User: An isoleucine flanked by acidic residues sits on a helix of the target, a DUF4176 domain-containing protein from Bombilactobacillus.

The target sequence is: MEHILPLGSIVHIKTDTQTDYMIVNRAALYQEGKQVGYFDYAAVIYPDGLNANNELTFFNREDITRVLFTGYINQVERELIRDYDQIVADSGYPKLPSH

The starting nanobody is: QVQLVESGGGLVQAGGSLRLSCAVSGRYLKYLVFGWFRQAPGKEREFVAGIRWLSGSSYVADSAKGRFTISRDNAKNSVYLQMDSLKPEDTALYYCAAQYFLLNGLTPEEDKYAYWGQGTQVTVSS

Backbone model:
């Protein structure tokens, strides 16, 4: 089972294998039509950062093809990583499918 | 799962004070963010104040800044809204709301909160 990556992790994803994505949010809510669900990650393009329109790229753990950098992990983050799957299950929001 | 029960509302004269309480039950409480919202008759529900459980960091809306304080008590699993210098325009039904910070951090947008209490009435007489 792949654990959720910490914020600040830099990855490549299968839909764009040459772009560095920096993870800035997890369990990110997204509205798809009339339903709200979540993706495991929302990211900005590194090193561009957050743009004026706050545009984010959304993807799931299974979309990651390479991890270039793993973000900072403290004790709170260790606990969150342990509890993540249960938190999203408890929320009642569906996981949105990747493309 | 997460349940919220508000209390502490009532009738108070202008210039007075009230403390609202929100008792929280459920699993994984430490990962929640909380918001107080209020709805006056004939108006839309509006954000008043919010707090992150884990850090205790908080935000108070401009209409309440300097008069209202939000806090939480780990031992009692409760969130409080201390309301001072109350005005008649503070009259409203006050709701406690919560969401896991992962799904949406602390925000004034009411549609981002999954868990809601039933509300407690605050009436401020002139």
């Amino acid at each position: 089972m792949e654990h959720i990556l910490p914020l600040g992790s830099i990855v490549h994803i299968k839909t764009d294998t040459q772009t560095d994505y920096m993870i800035v949010n997890r369990a990110a809510l997204y509205q798809e039509g009339k339903q709200v669900g979540y993706f495991d990650y929302a990211a900005v393009i590194y090193p561009d950062g957050l743009n004026a329109n706050n545009e984010l790229t959304f993807f799931n753990r299974e979309d990651i093809t390479r991890v270039l950098f793993t973000g900072y992990i403290n004790q709170v983050e260790r606990e969150l990583i342990r509890d993540y799957d249960q938190i999203v299950a408890d929320s009642g929001y569906p996981k949105l499918p990747s493309h | 799962q997460v349940q919220l029960v508000e209390s502490g509302g009532g009738l108070v004269q202008a210039g007075g004070s009230l403390r609202l309480s929100c008792a929280v039950s459920g699993r994984y409480l430490k990962y929640l963010v909380f918001g107080w919202f209020r709805q006056a008759p004939g108006k839309e529900r509006e954000f008043v104040a919010g707090i992150r459980w884990l850090s205790g960091s908080s935000y108070v809306a401009d209409s309440a800044k300097g008069r209202f304080t939000i806090s939480r008590d780990n031992a009692k699993n409760s969130v409080y809204l201390q309301m001072d210098s109350l005005k008649p325009e503070d009259t409203a039904l006050y709701y406690c709301a919560a969401q896991y910070f992962l799904l949406n951090g602390l925000t004034p947008e009411e549609d981002k909160y999954a868990y809601w209490g039933q509300g407690t009435q605050v009436t401020v007489s002139s």

How do they meet?

Advisor: That isoleucine, the target's Ile87, lies beneath the binder's CDR1 and CDR3 loops. CDR1 also meets the target's Glu79 and Asp83, while CDR3 reaches its Leu80, Asp90 and a patch around Leu29. Numbering is sequential along each chain, not by an antibody scheme. All structures here are modelled, and every verdict on binding is a prediction from them, not a measurement. Each variant is compared with the parent, the best design so far.

User: What about phenylalanine in place of the binder's Leu102, which rests on the target's Leu80, Tyr84 and Ile87?

Advisor: It is predicted to bind worse. The ring gains the target's Ala27 and Val88 but loses Tyr84, and the binder's Tyr100 and Phe101 lose some packing. The space probably suits a smaller side chain.

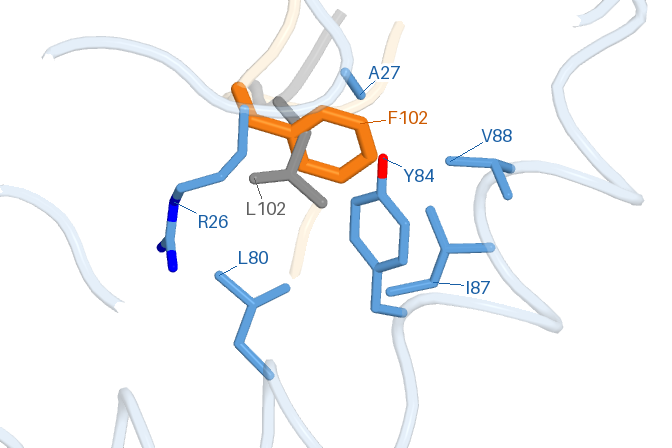
Phenylalanine (orange) in place of Leu102 (gray), with target residues in blue, including Leu80, Tyr84 and Ile87. These views use one predicted model apiece and draw its polar contacts as dashes; the description keeps to bonds found in a majority of the models.

User: The binder's Tyr100 lies against the target's Ile87 and hydrogen-bonds to Asp90. What does methionine do there?

Advisor: The variant scores far below the parent. No reliable pose emerges, so its contacts are unknown, though methionine offers neither the ring nor the hydroxyl.

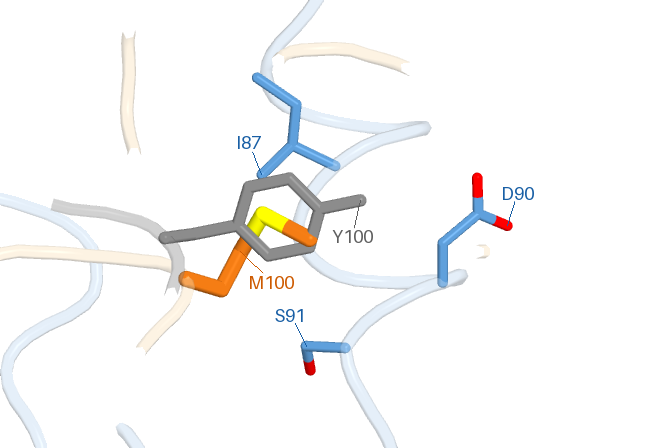
Methionine in place of Tyr100, near the target's Ile87 and Asp90.

User: And phenylalanine in place of the binder's Leu103, which touches the target's Ala27, Leu29, Tyr38 and Ser91?

Advisor: This mutation is predicted to stabilize the complex, and the variant becomes the parent. The ring keeps those contacts and adds the target's Val88 and Tyr93, perhaps reaching further across this largely nonpolar patch.

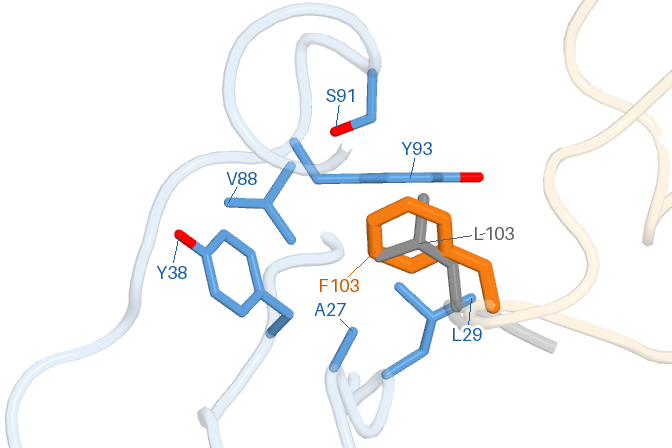
Phenylalanine in place of Leu103, among the target's Leu29, Val88 and Tyr93.

User: What about isoleucine in place of that Phe103, on the same patch?

Advisor: It scores about level with the parent, so phenylalanine stays. Isoleucine touches only the target's Leu29, Ser91 and Tyr93, while the binder's Tyr100 regains a hydrogen bond to the target's Asp90 that the parent lacks. A ring seems unnecessary; reaching Tyr93 may matter more.

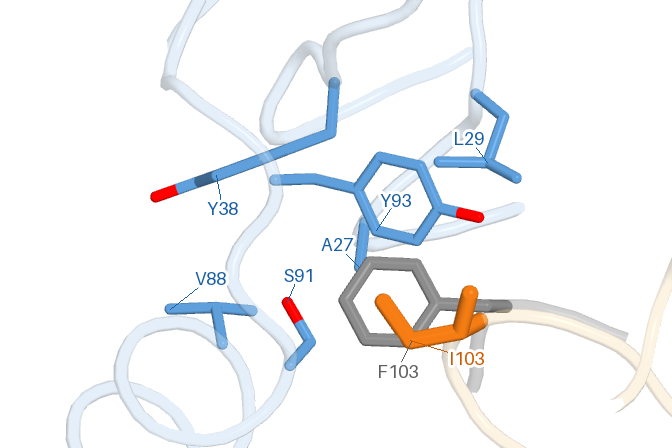
Isoleucine in place of Phe103, near the target's Leu29, Ser91 and Tyr93.

User: The binder's Tyr31 packs against the target's Leu80, Asp83 and Ile87, hydrogen-bonding to Asp83 and the Glu79 backbone. How does leucine fare there?

Advisor: The modelled interaction gets much weaker. Leucine only grazes the target's Val76, Leu80 and Ile87 and makes neither hydrogen bond. This spot appears to need polar contacts as well as packing.

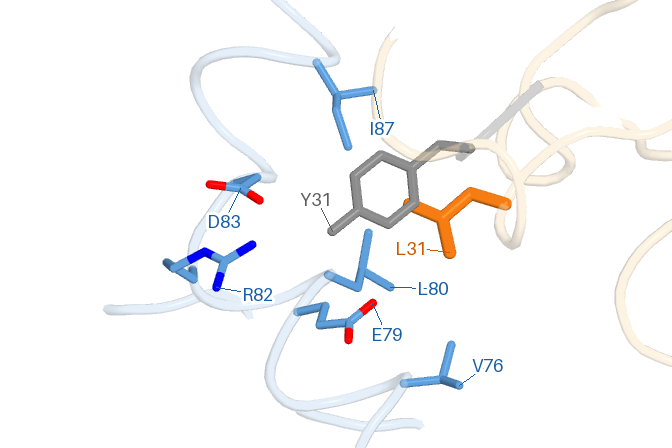
Leucine in place of Tyr31, near the target's Glu79, Leu80 and Asp83.

User: What about asparagine in place of the binder's Phe101, which leans on the target's Leu80?

Advisor: Predicted binding is worse. Asparagine finds no lasting contact, and the binder's Leu102 slips off the target's Ile87. A small polar group is probably poor cover for Leu80.

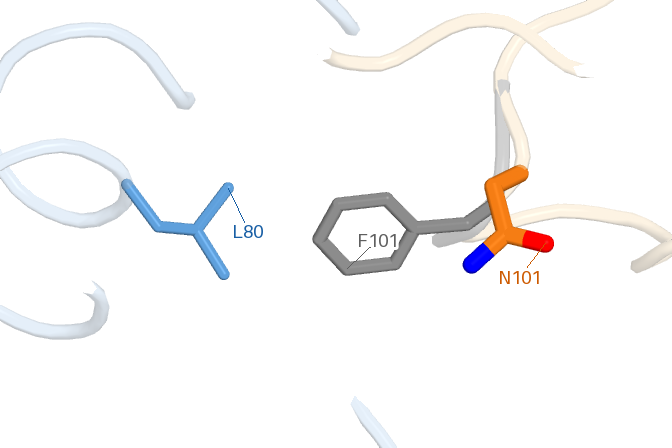
Asparagine in place of Phe101, beside the target's Leu80.

User: The binder's Arg27 has no consistent contact with the target. What happens with tryptophan there?

Advisor: The variant scores below the parent. Tryptophan makes no consistent contact either, so contacts don't explain this, though losing a positive charge near an acidic helix might.

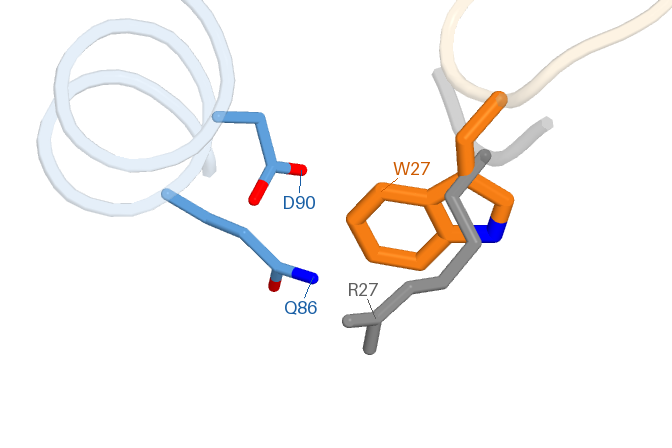
Tryptophan in place of Arg27, near the target's Gln86 and Asp90.

User: And glutamine in place of the binder's Tyr31, with its packing and its bonds to the target's Glu79 and Asp83?

Advisor: It is predicted to destabilize the complex. Glutamine hydrogen-bonds to the target's Val76 backbone instead and touches Leu80, leaving Asp83 and Ile87. Polarity alone seems unable to replace the ring's reach.

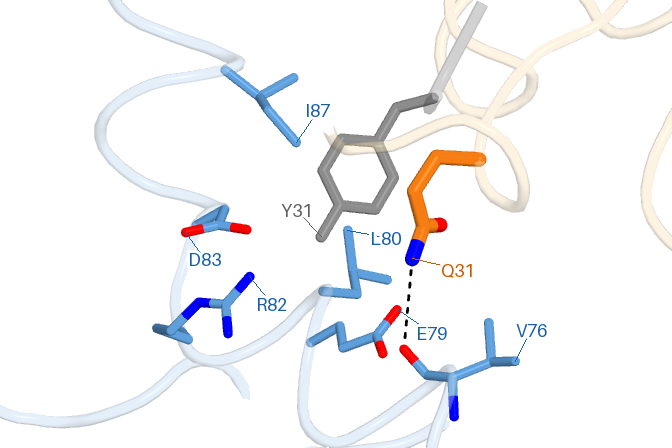
Glutamine in place of Tyr31, near the target's Val76, Leu80 and Asp83.

User: What about lysine in place of the binder's Tyr100, which in this parent rests on the target's Ile87?

Advisor: It is predicted to bind far worse. The pose shifts, and lysine turns to the target's Ser91 and Tyr93, bonding to the Ser91 backbone. The binder's Arg27 gains a salt bridge to the target's Asp90, but Leu102 and Phe103 of the binder lose packing. Tyrosine may hold CDR3 in position.

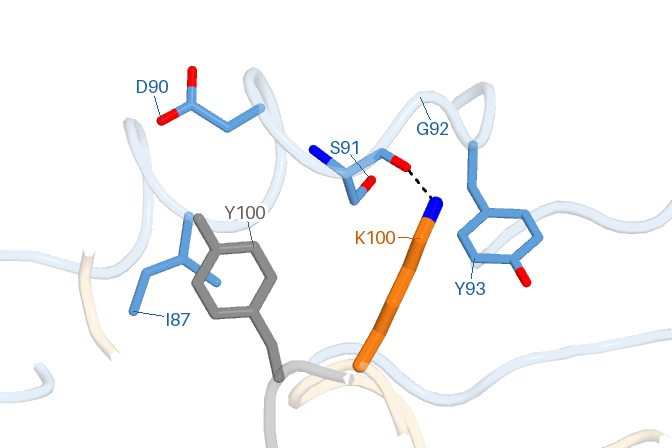
Lysine in place of Tyr100, near the target's Ile87, Ser91 and Tyr93.

User: The binder's Ala114 makes no regular contact with the target. What does histidine do there?

Advisor: The modelled interaction is essentially unchanged, and alanine stays. Histidine just brushes the target's Ser91, probably too lightly to matter.

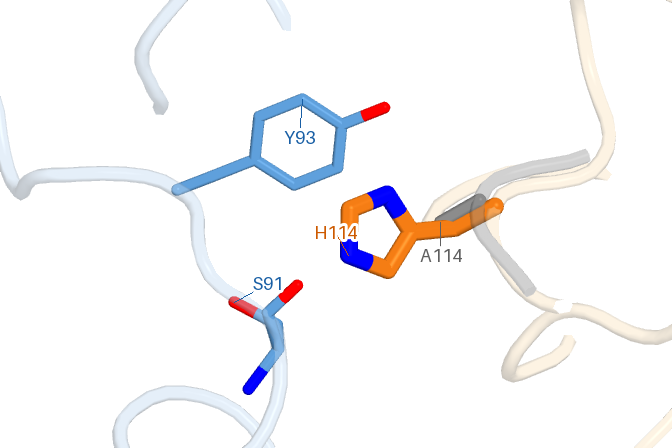
Histidine in place of Ala114, near the target's Ser91 and Tyr93.

User: How about histidine in place of the binder's Tyr31, whose contacts run from the target's Glu79 to Ile87?

Advisor: That scores below the parent. Histidine keeps the packing and the bond to the target's Asp83 but misses the Glu79 backbone. All three replacements lose that bond, suggesting that tyrosine's length and hydroxyl matter.

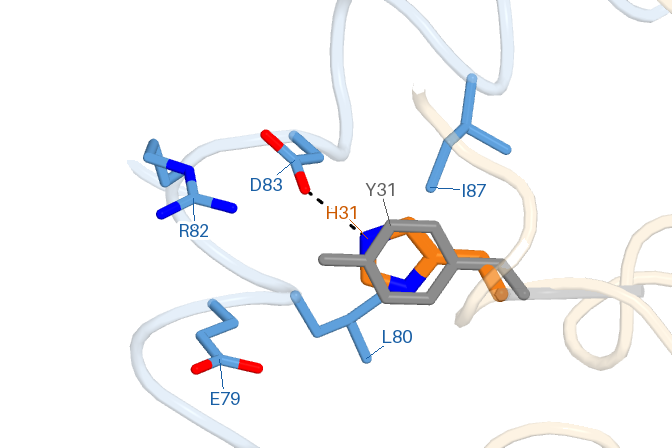
Histidine in place of Tyr31, near the target's Glu79, Asp83 and Ile87.

User: The binder's Tyr115 hydrogen-bonds to the backbone of the target's Asp90. What about lysine there?

Advisor: Predicted binding stays about the same, so the parent stands. Lysine keeps that bond and adds a salt bridge to Asp90. Charge pairs at an interface's edge often gain little, because water competes for them.

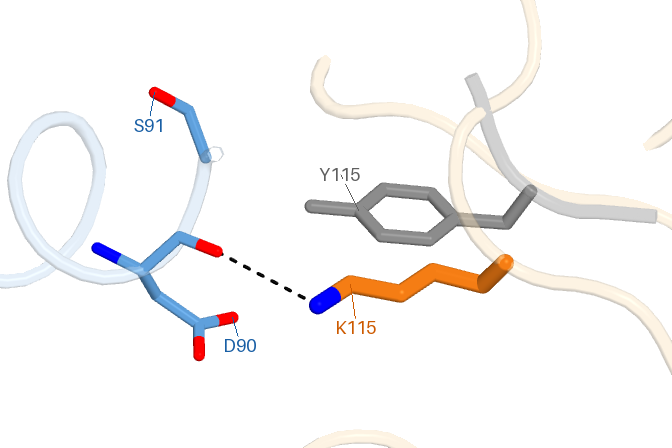
Lysine in place of Tyr115, beside the target's Asp90 and Ser91.

User: And tryptophan in place of the binder's Leu102, against the target's Leu80, Tyr84 and Ile87?

Advisor: It is predicted to destabilize the complex greatly. Like phenylalanine, it gains the target's Ala27 and loses Tyr84, and the binder's Phe103 comes off the target's Val88. The larger ring fares worse still, which suggests crowding.

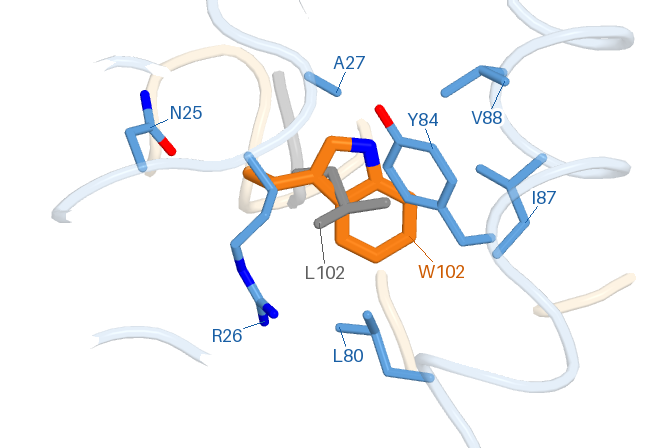
Tryptophan in place of Leu102, among the target's Ala27, Leu80, Tyr84 and Ile87.

User: The binder's Tyr28 lies along the target's Asp83, Gln86 and Ile87. What does arginine do there?

Advisor: The modelled interaction gets weaker. Arginine still touches Asp83 and Gln86, but forms no salt bridge and leaves Ile87. Losing that nonpolar contact is the likely cost.

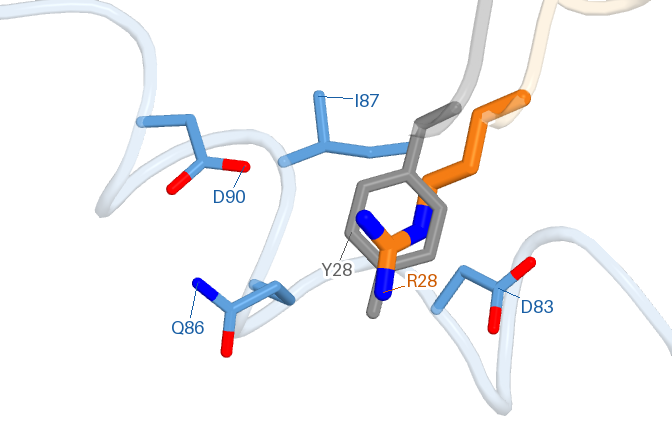
Arginine in place of Tyr28, near the target's Asp83, Gln86 and Ile87.

User: And leucine in place of the same Tyr28, on that stretch of helix?

Advisor: This variant is predicted to bind better and becomes the parent. Leucine keeps all of tyrosine's contacts. The binder's Arg27 now forms a salt bridge with the target's Asp83, its Tyr100 bonds to the target's Asp90, and its Leu102 reaches the target's Ala27. A compact nonpolar side chain may let the loops settle while still covering Ile87.

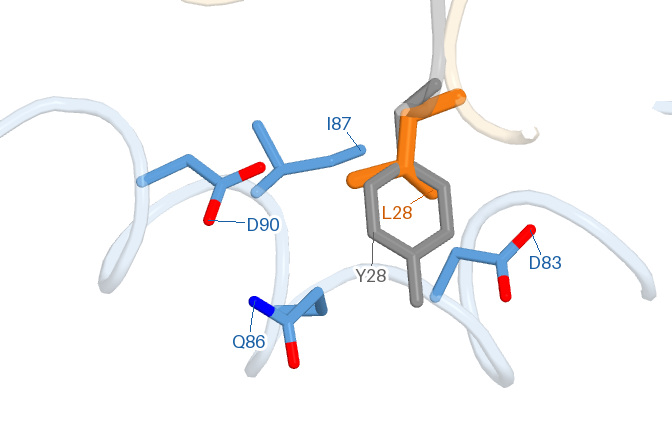
Leucine in place of Tyr28, near the target's Asp83, Gln86 and Ile87.

User: What about leucine in place of the binder's Ala114, which stays clear of the target?

Advisor: It scores below the parent. Leucine packs against the target's Ser91, but the binder's Arg27 loses its salt bridge and its Leu102 loses the target's Ala27. The new contact may not repay those losses.

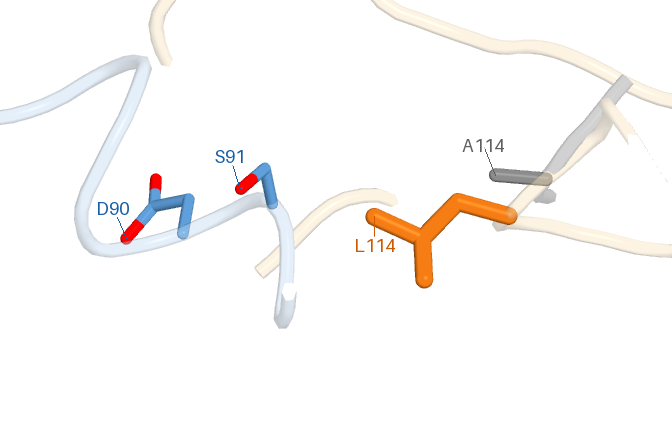
Leucine in place of Ala114, near the target's Asp90 and Ser91.

User: And proline in place of the binder's Tyr100, now packed against the target's Ile87 and bonded to Asp90?

Advisor: Predicted binding is far worse. Proline keeps Ile87 but loses Asp90, and the binder's Arg27 switches from the target's Asp83 to Asp90. Proline may also distort the loop, but as with methionine and lysine, the missing phenolic ring is a likely cause.

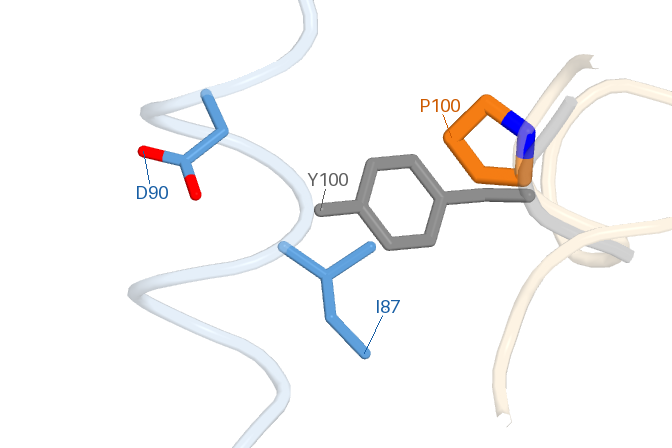
Proline in place of Tyr100, near the target's Ile87 and Asp90.

User: The binder's Arg52, in CDR2, has no stable target contact. How does threonine fare there?

Advisor: The modelled interaction weakens. Threonine makes no contact either. The binder's Asn104 gains the target's Leu29, but its Arg27 and Tyr100 lose their bonds to the acidic helix. Arg52 may support the loops indirectly, though the contacts don't show how.

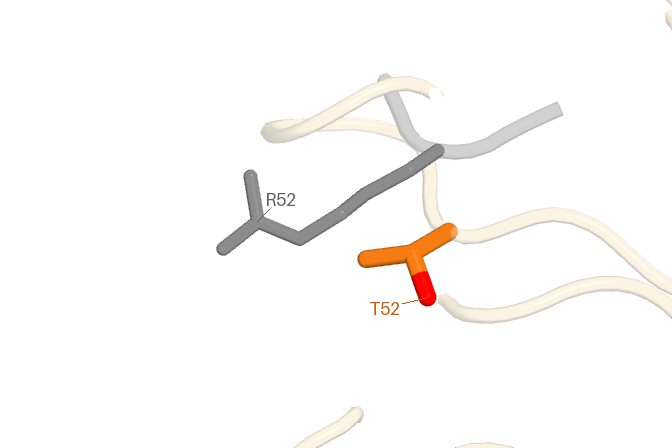
Threonine in place of Arg52, with no target residue close enough to draw.

User: What about threonine in place of the binder's Ser58, also out of contact?

Advisor: It scores about the same, and serine stays. Threonine remains away from the target, as seems natural for such a conservative mutation.

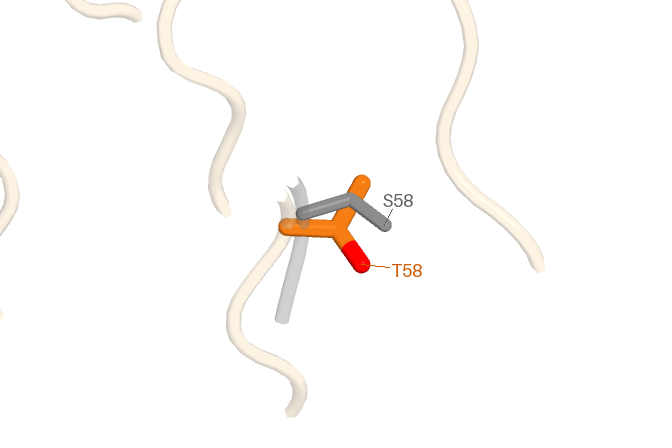
Threonine in place of Ser58, with no target residue close enough to draw.

User: Which design comes out best overall?

Advisor: The one with phenylalanine in place of Leu103 and leucine in place of Tyr28. It is predicted to bind far better than the start, with moderate confidence in its modelled interface.

Its sequence is: QVQLVESGGGLVQAGGSLRLSCAVSGRLLKYLVFGWFRQAPGKEREFVAGIRWLSGSSYVADSAKGRFTISRDNAKNSVYLQMDSLKPEDTALYYCAAQYFLFNGLTPEEDKYAYWGQGTQVTVSS

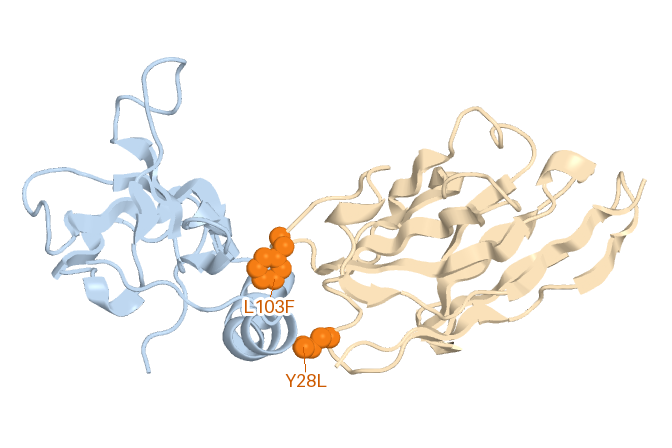
The final complex, with the target pale blue, the binder pale orange and the changed side chains as orange spheres.

User: What does this target want from a binder?

Advisor: The predictions favor nonpolar cover over the target's Leu80 and Ile87, with hydrogen bonds to the acidic residues around them. The binder's Tyr31 and Tyr100 supply both, and every replacement tried scores lower. Binder position 28 favors leucine, 101 phenylalanine over asparagine, and 102 leucine over larger rings. Position 103 favors phenylalanine or isoleucine, reaching the target's Tyr93. The binder's Arg27 and Arg52 appear worth keeping, while its positions 58 and 115 tolerate the mutations tried.

The predictions argue against crowding binder position 102, putting leucine at 114, or putting a positive charge at 28 or 100 simply because the target's helix is acidic.